# Substitutions in a nanobody modeled against a DUF1413 protein

The target was a DUF1413 domain-containing protein from Pseudomonadota.

Target sequence: MDASLLDRLRRHIEDRAPGEFHFPEVYGAGWKALPIGDRVRLGHAFLDAVRRGDLPGVEDTGRKADGGRIYRKIG

Starting nanobody, numbered sequentially: QWQLVESGGGLVQAGGSLRLSCTASGFPVSTVGSGWYRQTAGNEREWVAFISQSGKISYADSVKGRFTISRDNAKNTVYLQMNSLKPEDTAVYYCAAIWGFRTKVSWGQGTPVTVSS

Structure prediction before any mutation:
Amino acid sequence: MDASLLDRLRRHIEDRAPGEFHFPEVYGAGWKALPIGDRVRLGHAFLDAVRRGDLPGVEDTGRKADGGRIYRKIG
Amino acid sequence: QWQLVESGGGLVQAGGSLRLSCTASGFPVSTVGSGWYRQTAGNEREWVAFISQSGKISYADSVKGRFTISRDNAKNTVYLQMNSLKPEDTAVYYCAAIWGFRTKVSWGQGTPVTVSS
Repeated sequence: MDASLLDRLRRHIEDRAPGEFHFPEVYGAGWKALPIGDRVRLGHAFLDAVRRGDLPGVEDTGRKADGGRIYRKIG
Repeated sequence: QWQLVESGGGLVQAGGSLRLSCTASGFPVSTVGSGWYRQTAGNEREWVAFISQSGKISYADSVKGRFTISRDNAKNTVYLQMNSLKPEDTAVYYCAAIWGFRTKVSWGQGTPVTVSS
């Protein structure tokens, strides 16, 4: 995941209330315009970034529900 | 020492208004996200309102249109203006400071709000 995208995701995460979310919610504008292959690739990259600790304050809940994997902004 | 102190709670009739205040000491509220939460006996704390460090605001659906969060950086204080109060808004209200990149949340002591029917 490139540094520019990672910084944008951090800002979006900082601006949202604590609680559970799916990755498309923090990706934001342009998500629906992405080809499915790009959405899959970006989803995997986000999970990897969370697990590496590149997004402090975000936790992988390990659950999946409507719309994919559930993350949590701690708070 | 980081502290948050809530005030402004009390007894109010349904349809009434209250303004809660949350004054921080030890850190500027401009450097954190701030939230209001509420808790009734036997339940977990419920998120109510949030204002991010950058000033982006969000509300729980149950209070949208009735409650307004704001921040005064000069007074180091976050407010919750609560209008059109209902008995179901009865709770202890807590202020929280949220450091998004530090995984730390600080809480105040709570201010009780009772809305009589």

All structures and binding outcomes were computational predictions, and none was measured.

## 1. Val105Tyr

The first step replaced Val105 in the binder's CDR3 with a larger, aromatic tyrosine. The starting design had no reliable pose, so the valine's contacts were unknown. Checked in silico, Val105Tyr looked like a downgrade and was dropped. The variant also lacked a reliable pose, leaving no contacts to explain the result.

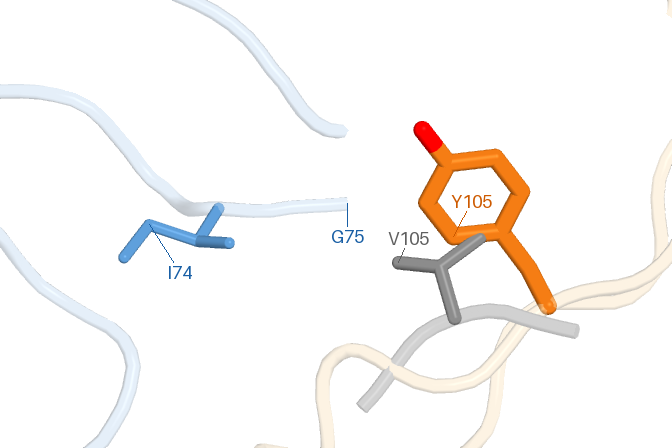
Val105Tyr near target Ile74 and Gly75, with the old side chain gray, the new one orange and target residues blue. These views use one predicted model apiece and draw its polar contacts as dashes; the text goes by what most predictions agree on, which may be fewer bonds.

## 2. Phe50Glu

Phe50 in the binder's CDR2, whose contacts were likewise unknown, became a negatively charged glutamate. This was likely a poorer binder than the running best, which remained the starting design. Its placement on the target was too uncertain to suggest a reason.

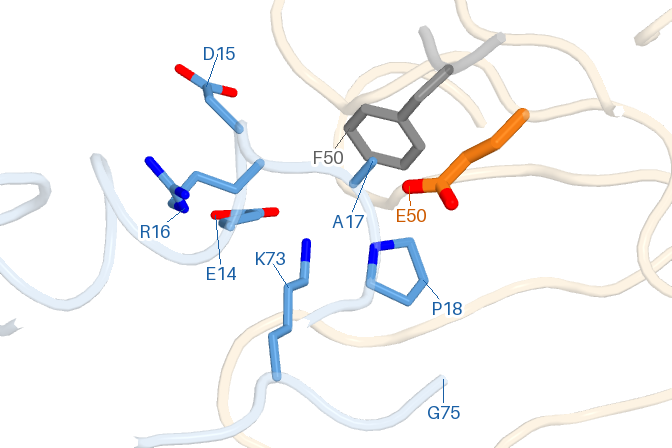
Phe50Glu with target residues Glu14 to Pro18, Lys73 and Gly75.

## 3. Ser58His

Histidine replaced the binder's CDR2 residue Ser58, which had no assignable contacts. Bearing Ser58His, the nanobody was predicted to bind more strongly, and it became the running best. His58 hydrogen-bonded to the backbone of target Asp15 and lay against Arg16 and Ala17. The imidazole probably suited this loop by offering both a polar group and a flat packing surface.

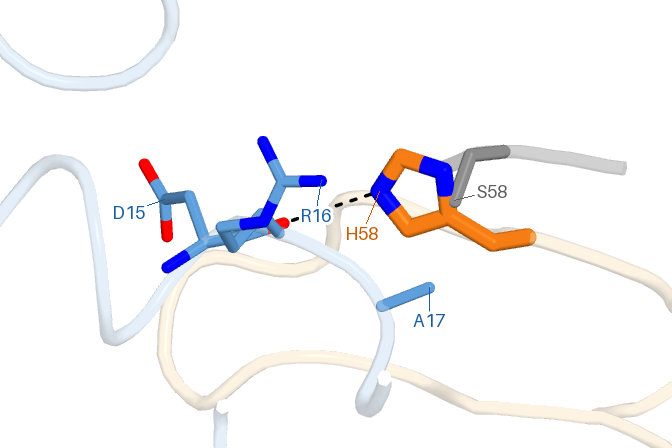
Ser58His with target Asp15, Arg16 and Ala17.

## 4. Pro28Thr and Thr103Gly

This step combined Pro28Thr in CDR1 with Thr103Gly in CDR3. Binder Pro28 had made no consistent contact, whereas Thr103 had rested on target Pro56. Predicted binding went up sharply, and both substitutions were carried forward.

Thr28 also made no consistent contact, and Gly103 only grazed target Pro56, Gly57 and Ile74. However, binder Gly100 and Phe101 gained backbone hydrogen bonds to target Glu14. Glycine may have let CDR3 settle into a better shape, although neither substitution was tested alone.

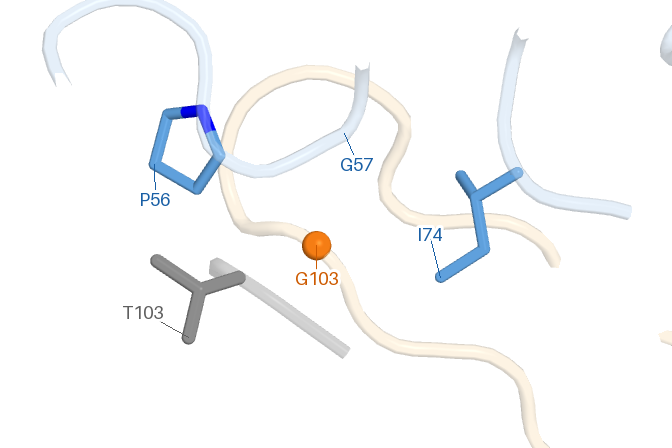
Thr103Gly with target Pro56, Gly57 and Ile74.

## 5. Arg102Met

Arg102 in the binder's CDR3, which had only brushed target Pro56, became methionine. When Arg102Met was modeled, the complex was stabilized, and the variant became the running best.

Met102 touched Pro56 just as lightly, but contacts shifted elsewhere. Binder Ser52 now packed against target Glu14, binder Gln53 made a backbone hydrogen bond to it, and binder Phe101 met target Arg10. The bonds from Gly100 and Phe101 to Glu14 were lost. Removing the charge may therefore have helped indirectly, by changing how the loops sat.

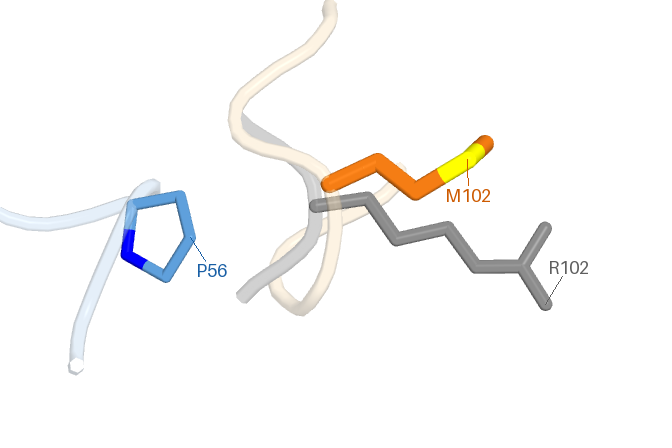
Arg102Met with target Pro56.

## 6. Ser54Val and Phe101Asp

Ser54Val in CDR2 was paired with Phe101Asp in CDR3. The serine had hydrogen-bonded to target Asp15, and the phenylalanine had leaned on target Arg10. The pair greatly weakened predicted binding and was discarded. No dependable pose remained. Valine's lack of a hydroxyl, the exchange of a ring for a charge, or both could have been responsible.

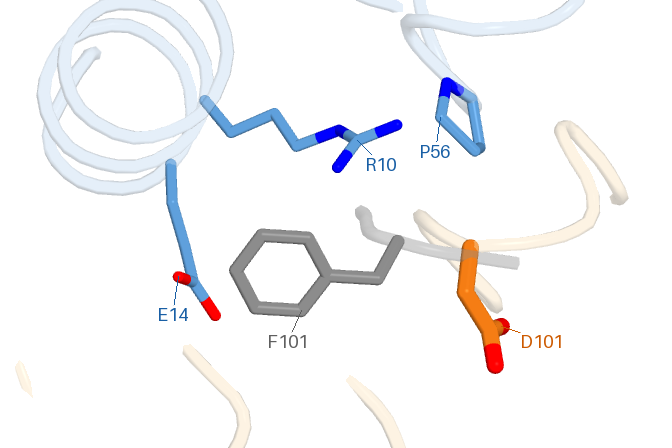
Phe101Asp with target Arg10, Glu14 and Pro56.

## 7. Phe101His

Binder Phe101, the packing partner of target Arg10, was next changed alone, to histidine. In silico, Phe101His looked about even with the running best, and phenylalanine was kept. His101 only skimmed target Glu14 and Pro56, while binder Ser52 lost its packing on Glu14 and Gln53 its backbone bond. These contacts and the one with Arg10 appeared dispensable here.

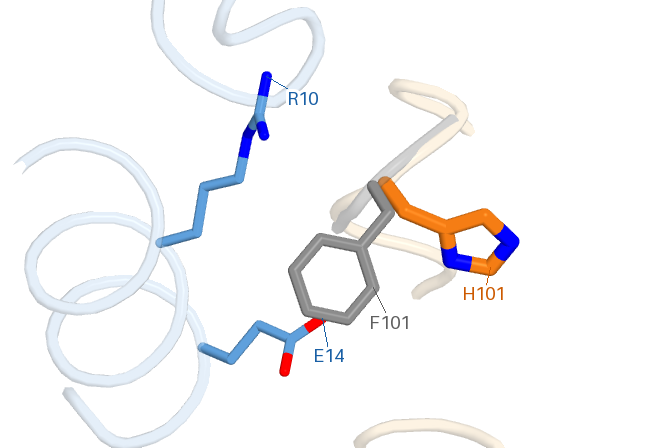
Phe101His with target Arg10 and Glu14.

## 8. Ser52Asn

Ser52 in the binder's CDR2 had sat against target Glu14 and Asp15, hydrogen-bonding to the latter. With Ser52Asn, the nanobody was likely a far poorer binder than the running best, so serine stayed.

Asn52 still bonded to Asp15 but no longer packed against either residue. The binder also lost the Gln53 bond to Glu14, the Ser54 bond to Asp15 and the Phe101 contact with Arg10. The larger amide probably displaced its neighbors from a closely fitted site.

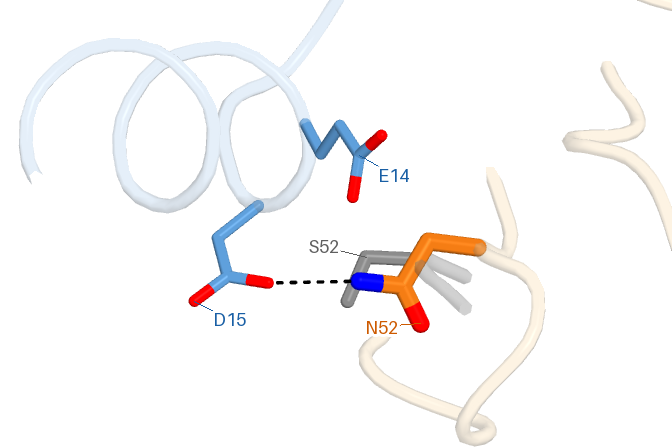
Ser52Asn with target Glu14 and Asp15.

## 9. Ile98Leu

Ile98 in the binder's CDR3, which had packed against target Ile74, became its isomer leucine. Bearing Ile98Leu, the nanobody was expected to bind about as strongly as before, and the running best stood. Leu98 lay against target Gly75 instead, suggesting that one nonpolar contact had replaced another of similar value.

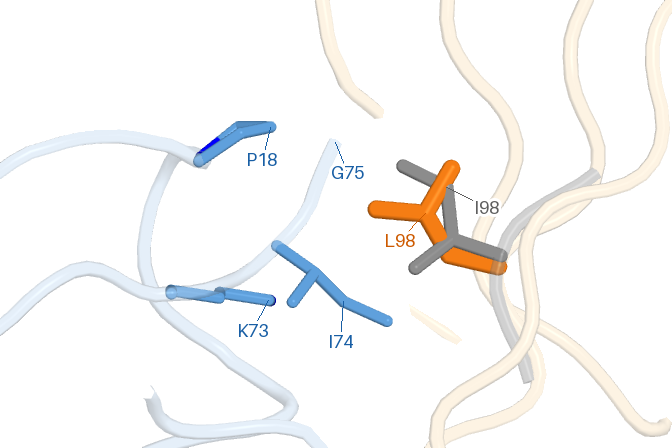
Ile98Leu with target Pro18, Lys73, Ile74 and Gly75.

## 10. Gly33Ile

Isoleucine replaced Gly33 in the binder's CDR1, which had lightly touched target Glu14. Computed binding went down steeply, and the substitution was rejected. The nanobody could no longer be placed reliably. A bulky side chain may have lacked room, or the loop may have needed glycine's backbone freedom.

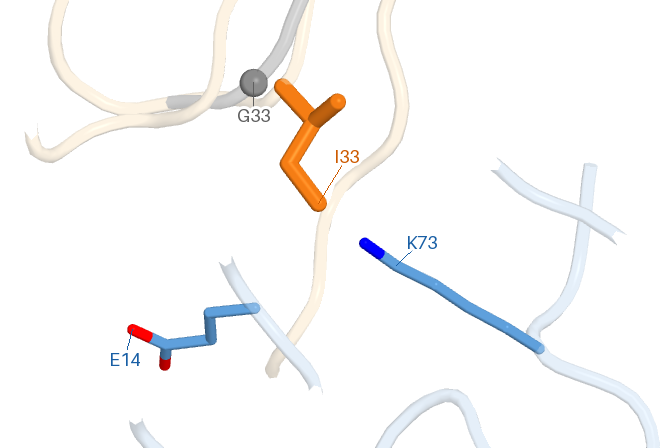
Gly33Ile with target Glu14 and Lys73.

## 11. Gly103Gln

Binder Gly103, in glancing contact with target Pro56, Gly57 and Ile74, became glutamine. When Gly103Gln was modeled, the complex was destabilized, so glycine was retained.

Gln103 rested on Pro56, as threonine had, but binder Ser52 lost its packing on target Glu14, Gln53 its backbone bond, and Phe101 its packing on target Arg10. Together with step 4, this suggested that a side chain here gained local contact at the expense of the wider fit.

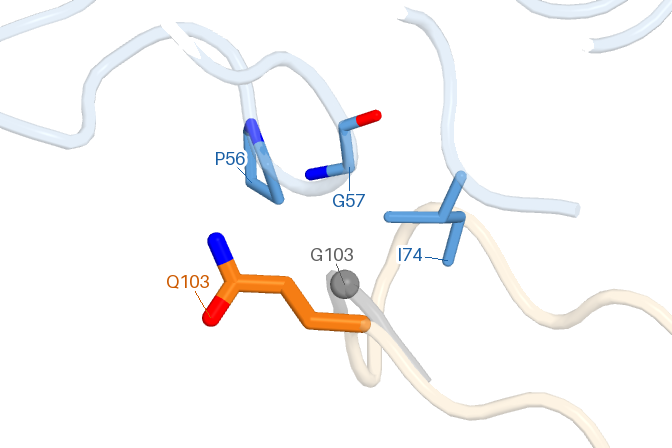
Gly103Gln with target Pro56, Gly57 and Ile74.

## 12. Gln53Arg

Gln53 in the binder's CDR2 had bonded to target Glu14 through its backbone. Gln53Arg left predicted binding essentially unchanged and was not adopted. Arg53 formed a salt bridge with Glu14, but binder Ser52 and Phe101 stopped packing against target Glu14 and Arg10, respectively. The charge pair may have been offset by those losses or by the cost of shedding water.

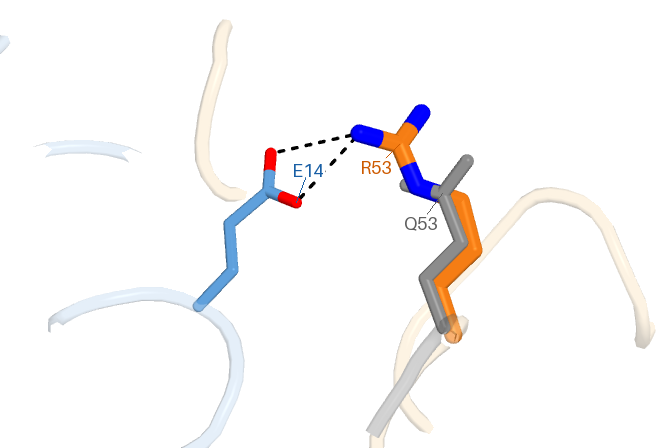
Gln53Arg with target Glu14.

## 13. Phe50Ser and Gly103Leu

This step joined Phe50Ser in CDR2 with Gly103Leu in CDR3. The phenylalanine had covered target Arg16, Ala17 and Pro18, while the glycine had grazed target Pro56, Gly57 and Ile74. Checked computationally, the pair looked like a large downgrade and was dropped. No credible pose emerged. Lost aromatic packing and added bulk at position 103 were both plausible causes, consistent with steps 2 and 11, but could not be separated.

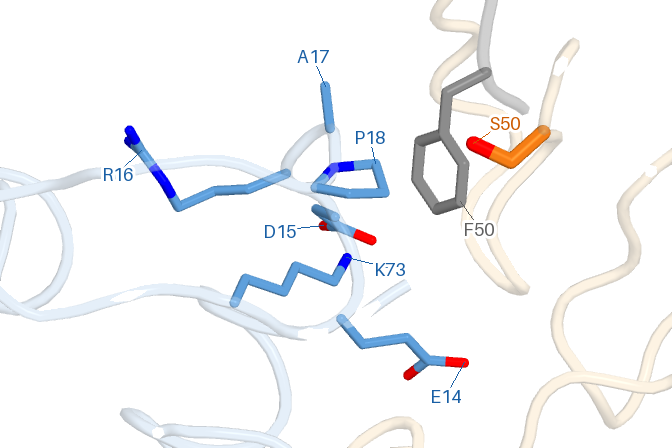
Phe50Ser with target residues Glu14 to Pro18 and Lys73.

## 14. Gly33Leu and Ser54Arg

Gly33Leu in CDR1 accompanied Ser54Arg in CDR2. The glycine had brushed target Glu14, and the serine had hydrogen-bonded to target Asp15. The variant was likely a much poorer binder than the running best and was set aside. Its pose was unresolved. Either larger side chain might have crowded the interface, even though arginine's charge complemented these acidic residues.

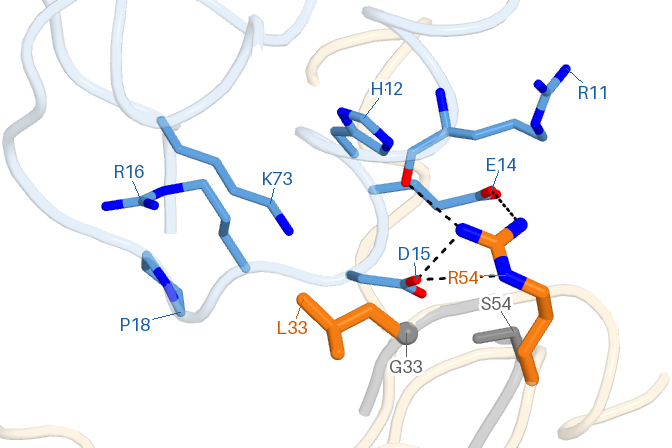
Gly33Leu and Ser54Arg with target residues including Glu14, Asp15 and Arg16.

## 15. Val105Asn

Binder Val105, which in the running best lay against target Ile74, became asparagine. Bearing Val105Asn, the nanobody was predicted to bind far less strongly, and valine was kept.

Asn105 made only faint contact with target Ile74 and Gly75. Binder Ile98 also lost its packing on Ile74, as did Phe101 on target Arg10. A polar amide probably disrupted a small hydrophobic cluster. Tyrosine's result in step 1, on a different background, suggested that size mattered too.

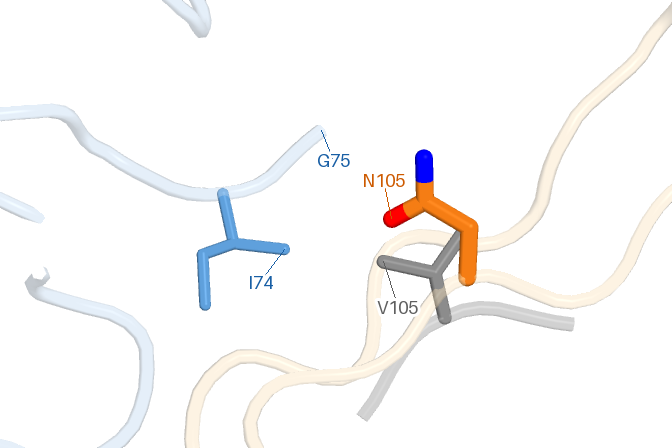
Val105Asn with target Ile74 and Gly75.

## 16. Gly33Ala

Gly33Ala added just a methyl group where the binder's CDR1 had skimmed target Glu14. Predicted binding went down, though less than with isoleucine, and glycine stayed. Ala33 had no persistent target contact, and binder Ile98 no longer packed against target Ile74. This again pointed to limited room or a backbone shape that favored glycine.

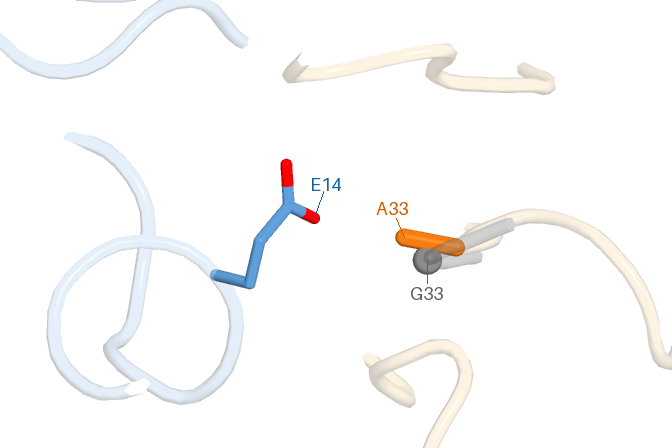
Gly33Ala with target Glu14.

## Overall best design and predicted preferences

The highest-ranked design was that of step 5, carrying Pro28Thr, Ser58His, Arg102Met and Thr103Gly. It was predicted to bind far better than the start, with a confidently modeled interface.

Final sequence: QWQLVESGGGLVQAGGSLRLSCTASGFTVSTVGSGWYRQTAGNEREWVAFISQSGKIHYADSVKGRFTISRDNAKNTVYLQMNSLKPEDTAVYYCAAIWGFMGKVSWGQGTPVTVSS

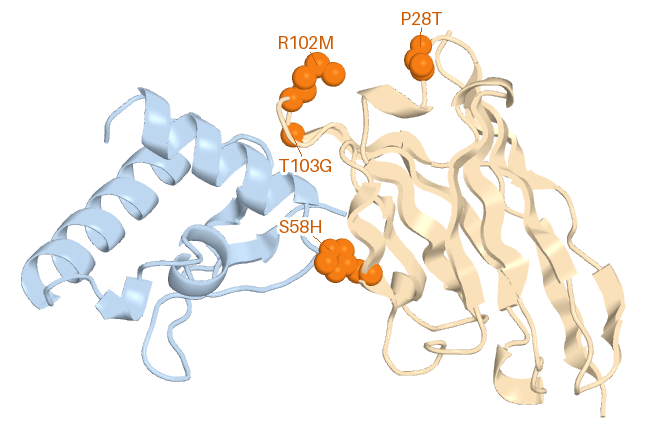
The final complex, with the target pale blue, the binder pale orange and side chains that differ from the start as orange spheres.

The predictions favored a binder whose CDR2 gripped the target from Glu14 to Pro18. Small hydroxyl side chains at binder positions 52 and 54 hydrogen-bonded to target Asp15, with binder Lys56 packed alongside. An aromatic Phe50 covered target Arg16 to Pro18, and binder His58 combined packing with a bond to the target backbone. Framework Trp47 met target Ala17 and Pro18, and framework Tyr37 met target Gly75, although neither was varied.

In CDR3, the models favored aliphatic side chains near target Ile74: valine at 105, and isoleucine or leucine at 98. Binder Gly100 added a backbone-to-backbone hydrogen bond with target Gly57. Methionine was preferred to arginine at 102, while histidine at 101, like arginine at CDR2 position 53, was tolerated without gain.

The predictions argued against adding side chains at binder Gly33 or Gly103, enlarging Ser52, placing an acid at 50, or making position 105 polar or bulky. Replacing Ser54 and introducing Asp101 were disfavored too, but were tested only in paired substitutions.